# Substitutions at the interface of an antibody Fv with PhoB

The antibody Fv studied here covers a surface of the bacterial phosphate regulon transcriptional regulatory protein PhoB made up of helices and an adjoining loop. Glutamates lie across this patch, alongside an arginine and several aromatic and aliphatic side chains.

Target sequence: MVYRGGKEILLNRHEFEILVYLASHPGWVRSKEQIYEAVWTEEVMDYENAVMWCISQLRKKLRNNPKRMPYIETVWGMGYKFNSGI

Starting design: VH: EVQLLESGGGLVQPGGSLRLSCAASGFTFSNFEMSWVRQAPGKGLEWVSSISNLGNLTYYADSVKGRFTISRDNSKNTLYLQMNSLRAEDTAVYYCARQPRPLGSPEENQPVWGQGTTVTVSS VL: QAVLTQPASLSASPGASASLTCTLRSGINVGGYNIYWYQQKPGSPPQYLLRYLSDSKKQQGSGVPSRFSGSKDASANAGILLISGLQSEDEADYYCMIYYSDGWVFGGGTKLTVL

Predicted structure:
Amino acid sequence: MVYRGGKEILLNRHEFEILVYLASHPGWVRSKEQIYEAVWTEEVMDYENAVMWCISQLRKKLRNNPKRMPYIETVWGMGYKFNSGI
Amino acid sequence: EVQLLESGGGLVQPGGSLRLSCAASGFTFSNFEMSWVRQAPGKGLEWVSSISNLGNLTYYADSVKGRFTISRDNSKNTLYLQMNSLRAEDTAVYYCARQPRPLGSPEENQPVWGQGTTVTVSS
Amino acid sequence: QAVLTQPASLSASPGASASLTCTLRSGINVGGYNIYWYQQKPGSPPQYLLRYLSDSKKQQGSGVPSRFSGSKDASANAGILLISGLQSEDEADYYCMIYYSDGWVFGGGTKLTVL
């Protein structure tokens, strides 16, 4: 379970595992393929779309102050990274 | 050869504890999510617990939450199941299972099961 | 309400075909799930047979004869294991499984009798 501002944020298994994967090495850029291999335990129809969808949901659920950099940042042409603010 | 070898089963009284082990060989253990599956005598298969490849994420069936703890030691290529507060309904053969890797080789992208170890909970 | 439902038993003659069904609960669409199939003979661990997501995304288990195949019936919301050219050694329990929510979910199993 993940909490923000004292409220429980309900993440599904894939969303939670993506968050853990990215947050374990803040600033490291992870491709959609790396995220898929690390998080999914079985083959899916379209893994790029599945990853993009989960990232979209995770961003929506973790939405913070719009003047602050988002927790999950897209690095165009490369993938995604976690922004810890540290 | 990919192999999974369970041990630690036995006879135990209700309320007792057992620790199961699963020795893995023939593959890079730390690349795989691992699971325990059980089968009561004359009954079907029941998933018990899973653990992520690095051991930082664990999942449990509702029937065992709070009583069982899955863990792994990647340096010893070993999966564990600590079973506490055992009940008669926990009587089963317990199988260790390697979960597939979707982007692995064809051999890595299929489940692998051990031979099982028997747990009997009886007064 | 069980997530996966299998008939308890099925009988068929040697040389015939058996069609084993694995029906998903209403509200869970079969099209999105890999349907895994296992064979189990008495006194032995389950043996992985195959999985089926789609015709382009499926896998036959190592050493499993091609007379075993998977498919789906979307109108019945079910996974299908087809065994053609039935042999006496195909007499066994057959389980389906999906990865659902946080873990594995098995069907109750089908006892296939050949003869």
């Amino acid at each position: 379970m993940v909490y923000r501002g004292g409220k429980e944020i309900l993440l599904n298994r894939h969303e939670f595992e993506i968050l853990v994967y990215l947050a374990s090495h803040p600033g490291w850029v992870r491709s959609k393929e790396q995220i898929y291999e690390a998080v999914w335990t079985e083959e899916v129809m379209d893994y790029e779309n599945a990853v993009m969808w989960c990232i979209s949901q995770l961003r929506k659920k973790l939405r913070n102050n719009p003047k602050r950099m988002p927790y999950i940042e897209t690095v165009w042409g490369m993938g995604y990274k976690f922004n810890s603010g540290i | 050869e990919v192999q999974l070898l369970e041990s630690g089963g036995g006879l135990v009284q209700p309320g007792g504890s057992l620790r199961l082990s699963c020795a893995a060989s023939g593959f890079t253990f730390s690349n795989f999510e691992m699971s325990w599956v059980r089968q009561a005598p004359g009954k079907g298969l029941e998933w018990v617990s899973s653990i992520s490849n690095l051991g930082n994420l664990t999942y449990y069936a509702d029937s065992v939450k709070g009583r069982f703890t899955i863990s792994r030691d990647n340096s010893k290529n070993t999966l564990y199941l600590q079973m506490n507060s055992l009940r008669a309904e926990d009587t089963a053969v317990y199988y260790c299972a390697r979960q597939p890797r979707p982007l692995g080789s064809p051999e890595e992208n299929q489940p692998v099961w051990g031979q099982g170890t028997t747990v009997t909970v009886s007064s | 309400q069980a997530v996966l439902t299998q008939p308890a038993s099925l009988s068929a003659s040697p040389g015939a075909s058996a069609s084993l069904t694995c029906t998903l609960r209403s509200g869970i669409n079969v099209g999105g799930y890999n349907i895994y199939w296992y064979q189990q003979k008495p006194g032995s661990p389950p043996q992985y047979l195959l999985r089926y997501l789609s015709d382009s995304k499926k896998q036959q288990g190592s050493g499993v004869p091609s007379r075993f195949s998977g498919s789906k019936d979307a109108s019945a919301n079910a996974g299908i294991l087809l065994i053609s050219g039935l042999q006496s050694e195909d007499e066994a329990d057959y389980y389906c499984m999906i990865y659902y929510s946080d873990g594995w979910v098995f069907g109750g199993g089908t006892k296939l009798t050949v003869l």

Residues are numbered sequentially along each chain, and the binder's are labelled heavy or light. All structures and effects on binding come from computation, with none measured. Each round is compared with the reference, the best design up to that point.

## Heavy Tyr59Asp

With heavy Tyr59Asp, predicted binding is far weaker, and the starting design remains the reference. This CDR-H2 tyrosine rests against target Arg13 and hydrogen-bonds to target Glu17. The variant cannot be placed reliably, but aspartate probably gives up the ring's packing while bringing negative charge toward the glutamate.

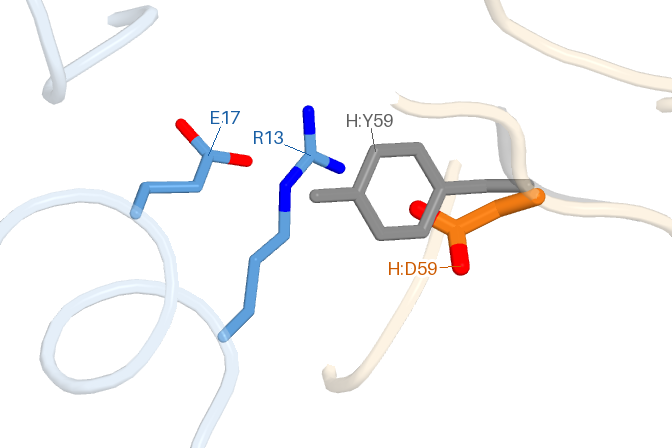
Heavy Tyr59Asp laid onto the reference pose, with the old side chain gray, the new one orange, and target Arg13 and Glu17 blue. Here and below, any dashes link polar atoms that lie close in one sampled model; the text counts only contacts that most of the models share.

## Heavy Pro102Leu

Heavy Pro102Leu is predicted to bind worse and is set aside. The proline, in CDR-H3, nestles against target Tyr36, Trp40, Thr41 and Glu42, where helix gives way to loop. Leucine's contacts are uncertain, but the result suggests that hydrophobicity cannot replace proline's compact, rigid ring.

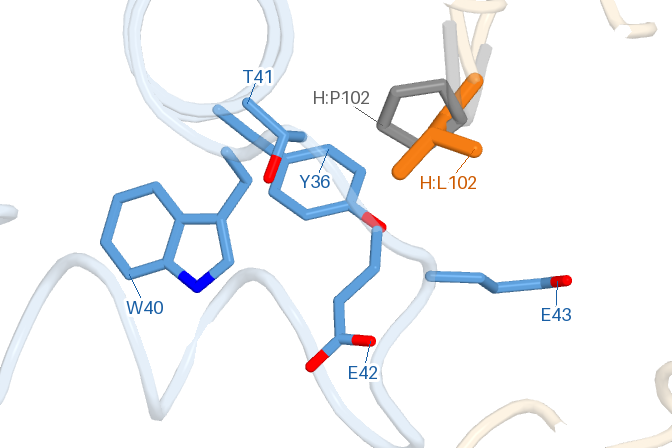
Heavy Pro102Leu beside target Tyr36, Trp40, Thr41, Glu42 and Glu43.

## Heavy Pro102Gln

Heavy Pro102Gln makes predicted binding much weaker, so proline stays. No dependable structure emerges. Like leucine, glutamine frees the backbone, and it may pay a further price for bringing a polar amide toward target Tyr36 and Trp40.

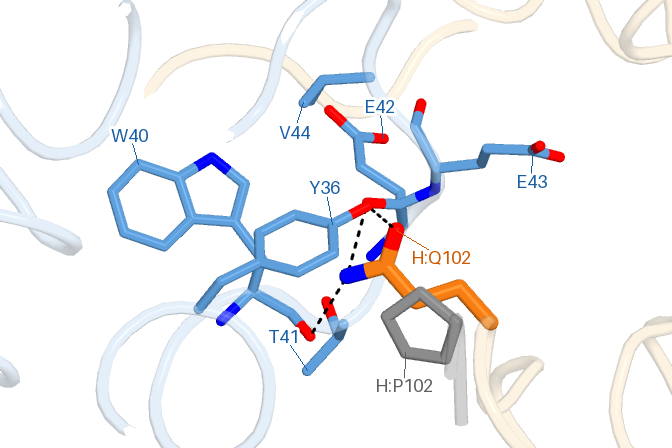
Heavy Pro102Gln with target Tyr36 and Trp40 through Val44.

## Heavy Pro100Trp

The heavy Pro100Trp variant is predicted to bind worse and is dropped. This CDR-H3 proline only grazes target Thr41, so lost contact explains little. Tryptophan may crowd or reshape the binder's loop, although its placement is unresolved.

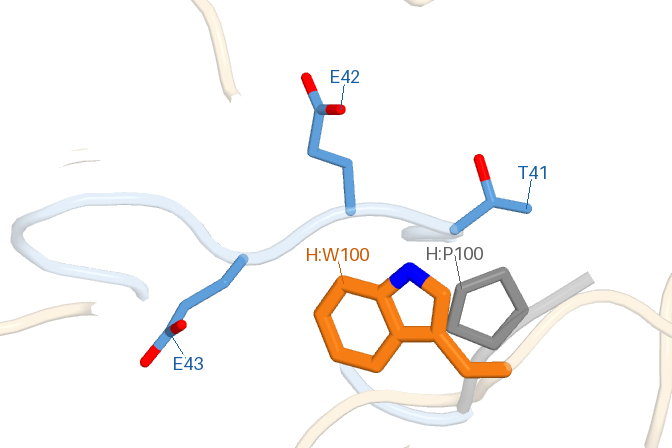
Heavy Pro100Trp near target Thr41, Glu42 and Glu43.

## Light Tyr36Leu

Predicted binding is weaker with light Tyr36Leu, and the reference stands. The CDR-L1 tyrosine donates a hydrogen bond to target Glu42. The variant's geometry is uncertain, but leucine's shorter, nonpolar side chain cannot make that bond, which may contribute to the loss.

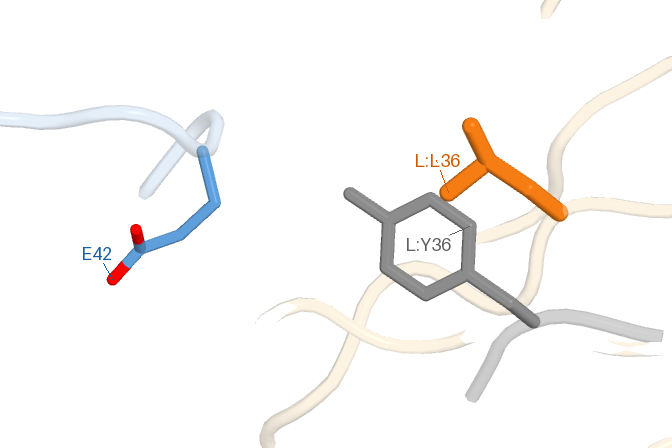
Light Tyr36Leu beside target Glu42.

## Heavy Leu103Ile/light Leu53His

Heavy Leu103Ile/light Leu53His is predicted to bind far worse, and neither substitution is kept. Heavy Leu103, in CDR-H3, lies against target Glu33, Tyr36 and Glu37, while light Leu53, in CDR-L2, covers target Val44 and Met45. Isoleucine's branching or histidine's polarity could disturb this packing, but the pair yields no trustworthy pose and their effects cannot be separated.

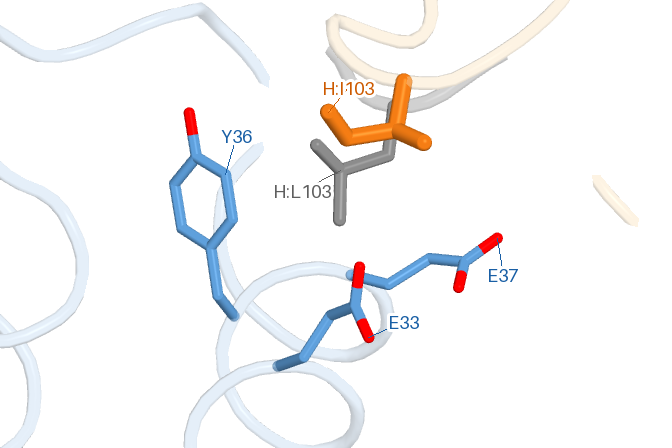
Heavy Leu103Ile overlaid on the reference pose, with target Glu33, Tyr36 and Glu37.

## Light Ser54Asp/Ser101Phe

Light Ser54Asp/Ser101Phe greatly weakens predicted binding and is discarded. Light Ser54, in CDR-L2, contacts target Met45, and light Ser101, in CDR-L3, just brushes target Arg13. Added negative charge near an acidic loop and the bulk of phenylalanine are both plausible causes, with no reliable structure to distinguish them.

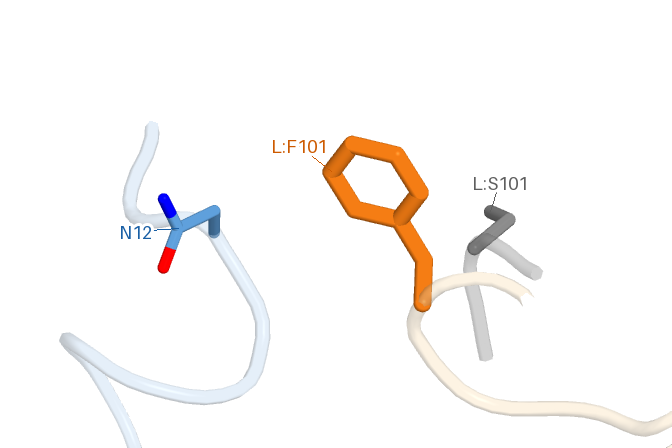
Light Ser101Phe superimposed on the reference pose near target Asn12.

## Heavy Glu33Arg

Heavy Glu33Arg is predicted to bind better and becomes the reference. The original CDR-H1 glutamate forms a salt bridge with target Arg13 but sits close to the like-charged target Glu17. Arginine reverses this arrangement, pairing with Glu17 while lying near Arg13. It keeps the packing against target Thr41 and adds a hydrogen bond to the backbone of target Ala38.

Elsewhere, the backbone of light Asp102 loses its hydrogen bond to target Arg13. Arginine's long reach and hydrogen-bond donors appear to outweigh these costs.

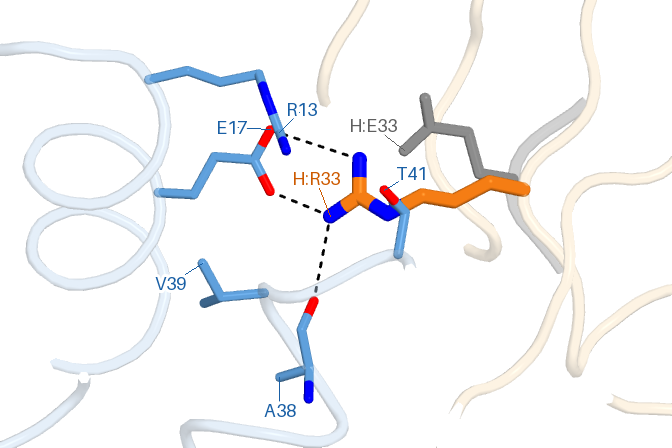
Heavy Glu33Arg among target Arg13, Glu17, Ala38, Val39 and Thr41.

## Heavy Leu103Glu

With heavy Leu103Glu, predicted binding is far weaker, and leucine is retained. The variant has no well-defined pose. A carboxylate would probably be repelled at a site where leucine packs against target Tyr36 and the acidic Glu33 and Glu37.

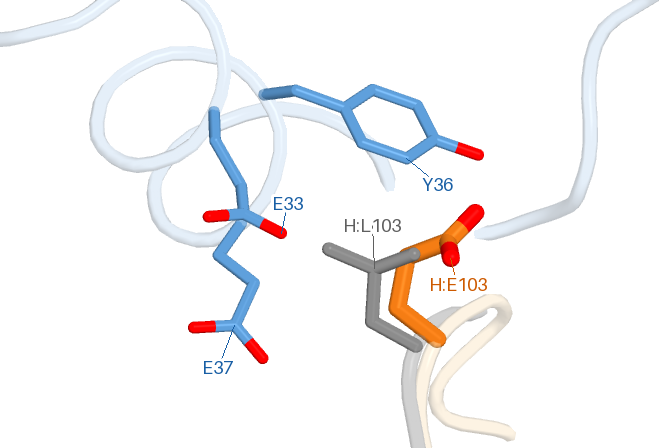
Heavy Leu103Glu laid onto the reference pose beside target Glu33, Tyr36 and Glu37.

## Heavy Leu103Asp/light Ser54Val

Heavy Leu103Asp/light Ser54Val is predicted to bind much worse and is not carried forward. Its contacts cannot be established. Aspartate plausibly meets the same repulsion from target Glu33 and Glu37 as glutamate, but valine, replacing the serine against target Met45, may also contribute.

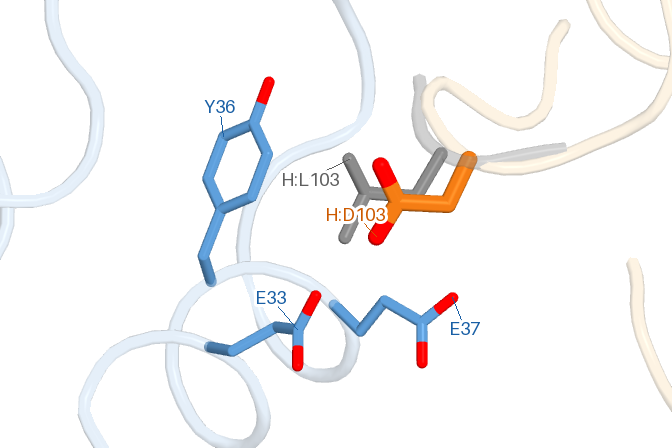
Heavy Leu103Asp overlaid on the reference pose near target Glu33, Tyr36 and Glu37.

## Heavy Arg33Glu/Leu103Arg

Predicted binding is weaker for heavy Arg33Glu/Leu103Arg, leaving the reference unchanged. Heavy Arg103 still lies against target Tyr36 and Glu37 but leaves target Glu33. It forms a salt bridge with Glu37 as heavy Arg101 loses its own, so one ion pair replaces another.

Heavy Glu33 again pairs with target Arg13, which also gains hydrogen bonds with light Tyr99 and the light Asp102 backbone. Heavy Arg33's contacts with target Glu17, Ala38 and Thr41 disappear, as does light Tyr99's packing against target Glu42. Undoing a favorable substitution could explain the decline, so the effect of heavy Arg103 alone is unknown.

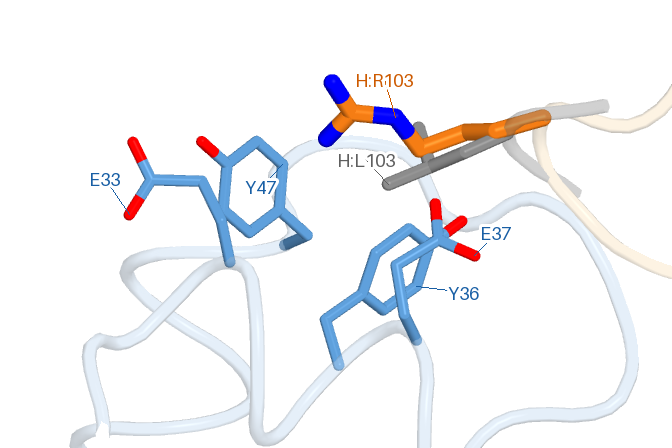
Heavy Leu103Arg with target Glu33, Tyr36, Glu37 and Tyr47.

## Heavy Ser52Thr

Heavy Ser52Thr gives stronger predicted binding and joins heavy Arg33 in the reference. The CDR-H2 serine has no persistent contact with the target, and threonine only skims target Glu17. Heavy Arg33, however, gains a hydrogen bond to the backbone of target Val39. The added methyl group may therefore act indirectly, by helping to position that arginine.

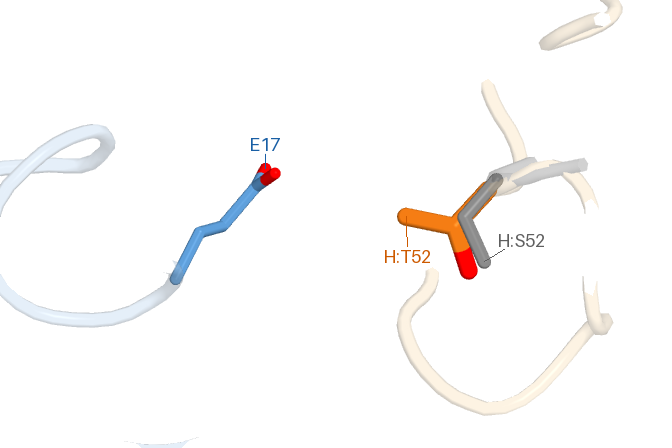
Heavy Ser52Thr beside target Glu17.

## Light Leu53Met

Light Leu53Met is predicted to bind far worse and is rejected. Leucine covers target Val44 and Met45, whereas methionine settles against neither. Light Ser54 also parts from target Met45, and heavy Pro102 from target Trp40. Since both side chains are hydrophobic, the site seems to depend on leucine's branched shape.

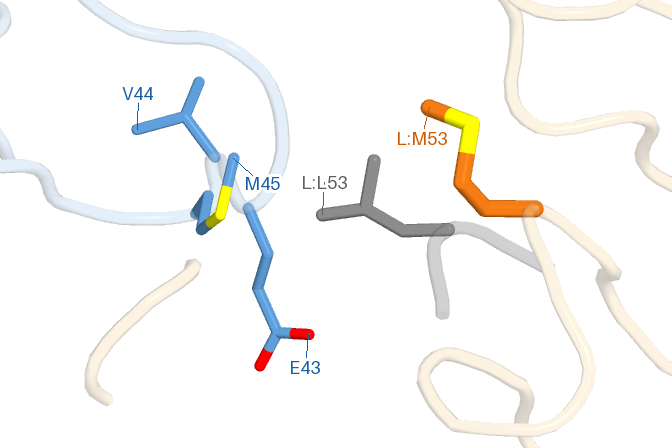
Light Leu53Met near target Glu43, Val44 and Met45.

## Light Asn34Ser

Light Asn34Ser leaves predicted binding about the same, and the reference keeps asparagine. In CDR-L1, that residue packs against and hydrogen-bonds to target Glu42 and bonds to the backbone of target Glu43, while serine scarcely reaches Glu43. Light Tyr36 also loses its bond to target Glu42, and heavy Pro102 its contact with target Trp40.

New contacts may compensate: light Leu53 meets target Glu43, and the light Ser101 backbone hydrogen-bonds to target Arg13.

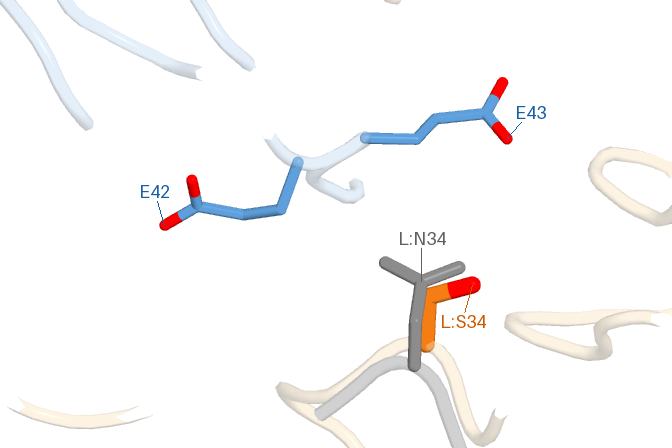
Light Asn34Ser beside target Glu42 and Glu43.

## Light Tyr36Phe

For light Tyr36Phe, predicted binding is weaker, so tyrosine stays. Removing the hydroxyl eliminates the hydrogen bond to target Glu42, and light Asn34 loses its packing there and its bond to the target Glu43 backbone. Together with the leucine variant, this points to a role for the hydroxyl. The preceding round tolerates losing the same bond, perhaps because other contacts form in exchange.

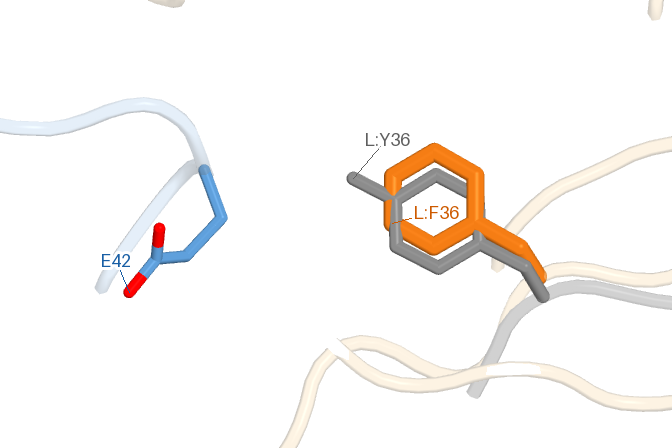
Light Tyr36Phe with target Glu42.

## Heavy Arg33Phe/light Tyr99Lys

Heavy Arg33Phe/light Tyr99Lys is predicted to bind much worse and is dropped. Phenylalanine cannot reproduce arginine's salt bridge to target Glu17 or its bonds to the backbone of target Ala38 and Val39. Lysine removes the CDR-L3 ring that rests on target Glu42. Either loss could matter, and the complex is too uncertain to show which.

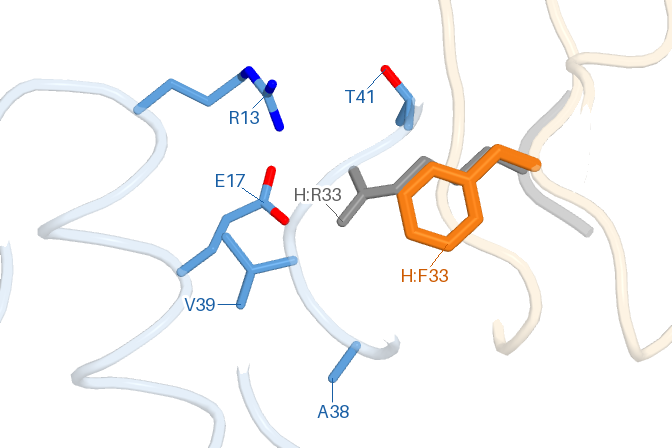
Heavy Arg33Phe laid onto the reference pose among target Arg13, Glu17, Ala38, Val39 and Thr41.

## Heavy Asn53Lys/Asn109Lys

With heavy Asn53Lys/Asn109Lys, predicted binding is stronger, and both substitutions enter the reference. Heavy Asn53, in CDR-H2, makes no lasting contact, but lysine reaches target Glu37, forming a salt bridge and a hydrogen bond to its backbone. That glutamate also gains packing from heavy Pro102 and a hydrogen bond with the heavy Leu103 backbone.

In CDR-H3, heavy Asn109 grazes target Glu43, and its replacement has no stable partner. The contacts suggest a role for heavy Lys53, but neither substitution is tested alone, and both add positive charge opposite an acidic surface.

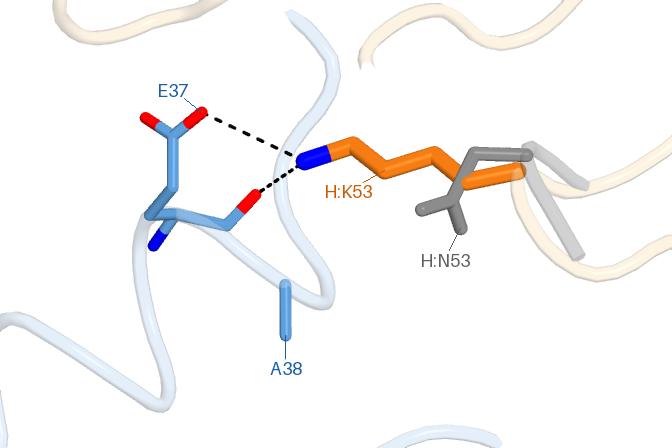
Heavy Asn53Lys beside target Glu37 and Ala38.

## Heavy Leu103Gly/light Lys57Tyr

Heavy Leu103Gly/light Lys57Tyr is predicted to bind far worse, and the reference holds. Glycine exchanges leucine's packing and backbone hydrogen bond for glancing contacts with target Tyr36, Glu37 and Glu43. In CDR-L2, tyrosine keeps lysine's contact with target Met45 but loses its packing and salt bridge with target Glu43.

Although heavy Lys109 now meets Glu43, light Arg51 loses its salt bridge there, and target Glu37 loses heavy Lys53's salt bridge and heavy Pro102's packing. The pair appears to loosen the interface around both glutamates.

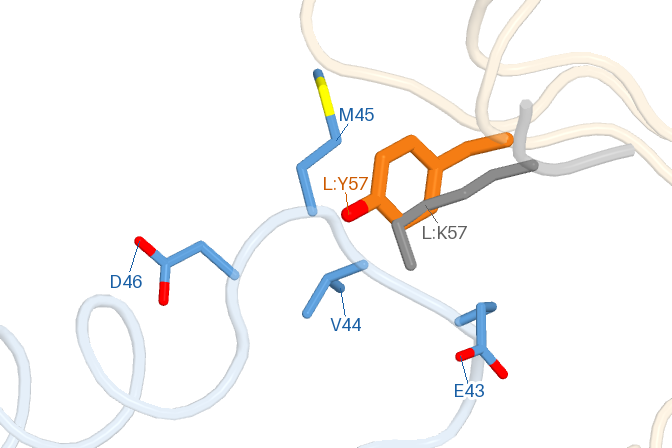
Light Lys57Tyr with target Glu43, Val44, Met45 and Asp46.

## Heavy Glu33Arg/Ser52Thr/Asn53Lys/Asn109Lys

The best design overall carries heavy Glu33Arg/Ser52Thr/Asn53Lys/Asn109Lys and an unchanged light chain. It is predicted to bind far better than the start, with a confidently modelled interface.

Final design: VH: EVQLLESGGGLVQPGGSLRLSCAASGFTFSNFRMSWVRQAPGKGLEWVSSITKLGNLTYYADSVKGRFTISRDNSKNTLYLQMNSLRAEDTAVYYCARQPRPLGSPEEKQPVWGQGTTVTVSS VL: QAVLTQPASLSASPGASASLTCTLRSGINVGGYNIYWYQQKPGSPPQYLLRYLSDSKKQQGSGVPSRFSGSKDASANAGILLISGLQSEDEADYYCMIYYSDGWVFGGGTKLTVL

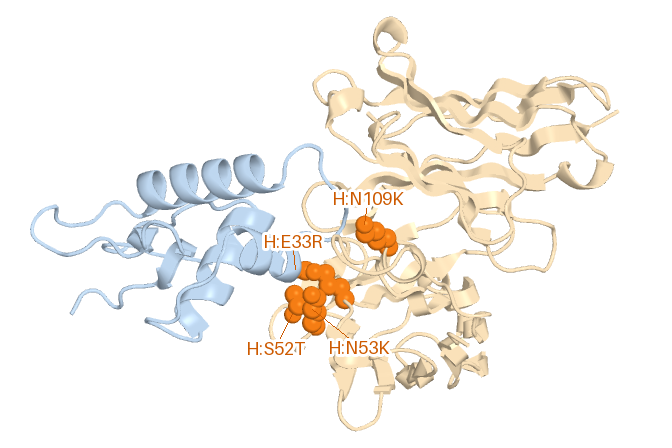
The final complex, with the target pale blue, the binder pale orange and side chains that differ from the start as orange spheres.

## What this PhoB surface favors

The predictions favor positive side chains and hydrogen-bond donors that reach the target's glutamates. Heavy Arg33 and Tyr59 engage target Glu17, with heavy Thr52 apparently in support, while heavy Lys53 and Arg101 pair with target Glu37. Light Tyr36 offers a hydroxyl to target Glu42, and light Arg51 and Lys57 pair with target Glu43. Light position 34 accepts either asparagine or serine.

They also favor closely fitting nonpolar residues: heavy Pro102 against target Tyr36 and Trp40, heavy Leu103 along the helix, and light Leu53 over target Val44 and Met45. The changes to avoid are acidic residues at heavy 59 or 103, tryptophan at heavy 100, loss of the light Tyr36 hydroxyl, and changes of shape at heavy 102 or light 53, where even the hydrophobic replacements tried weaken predicted binding.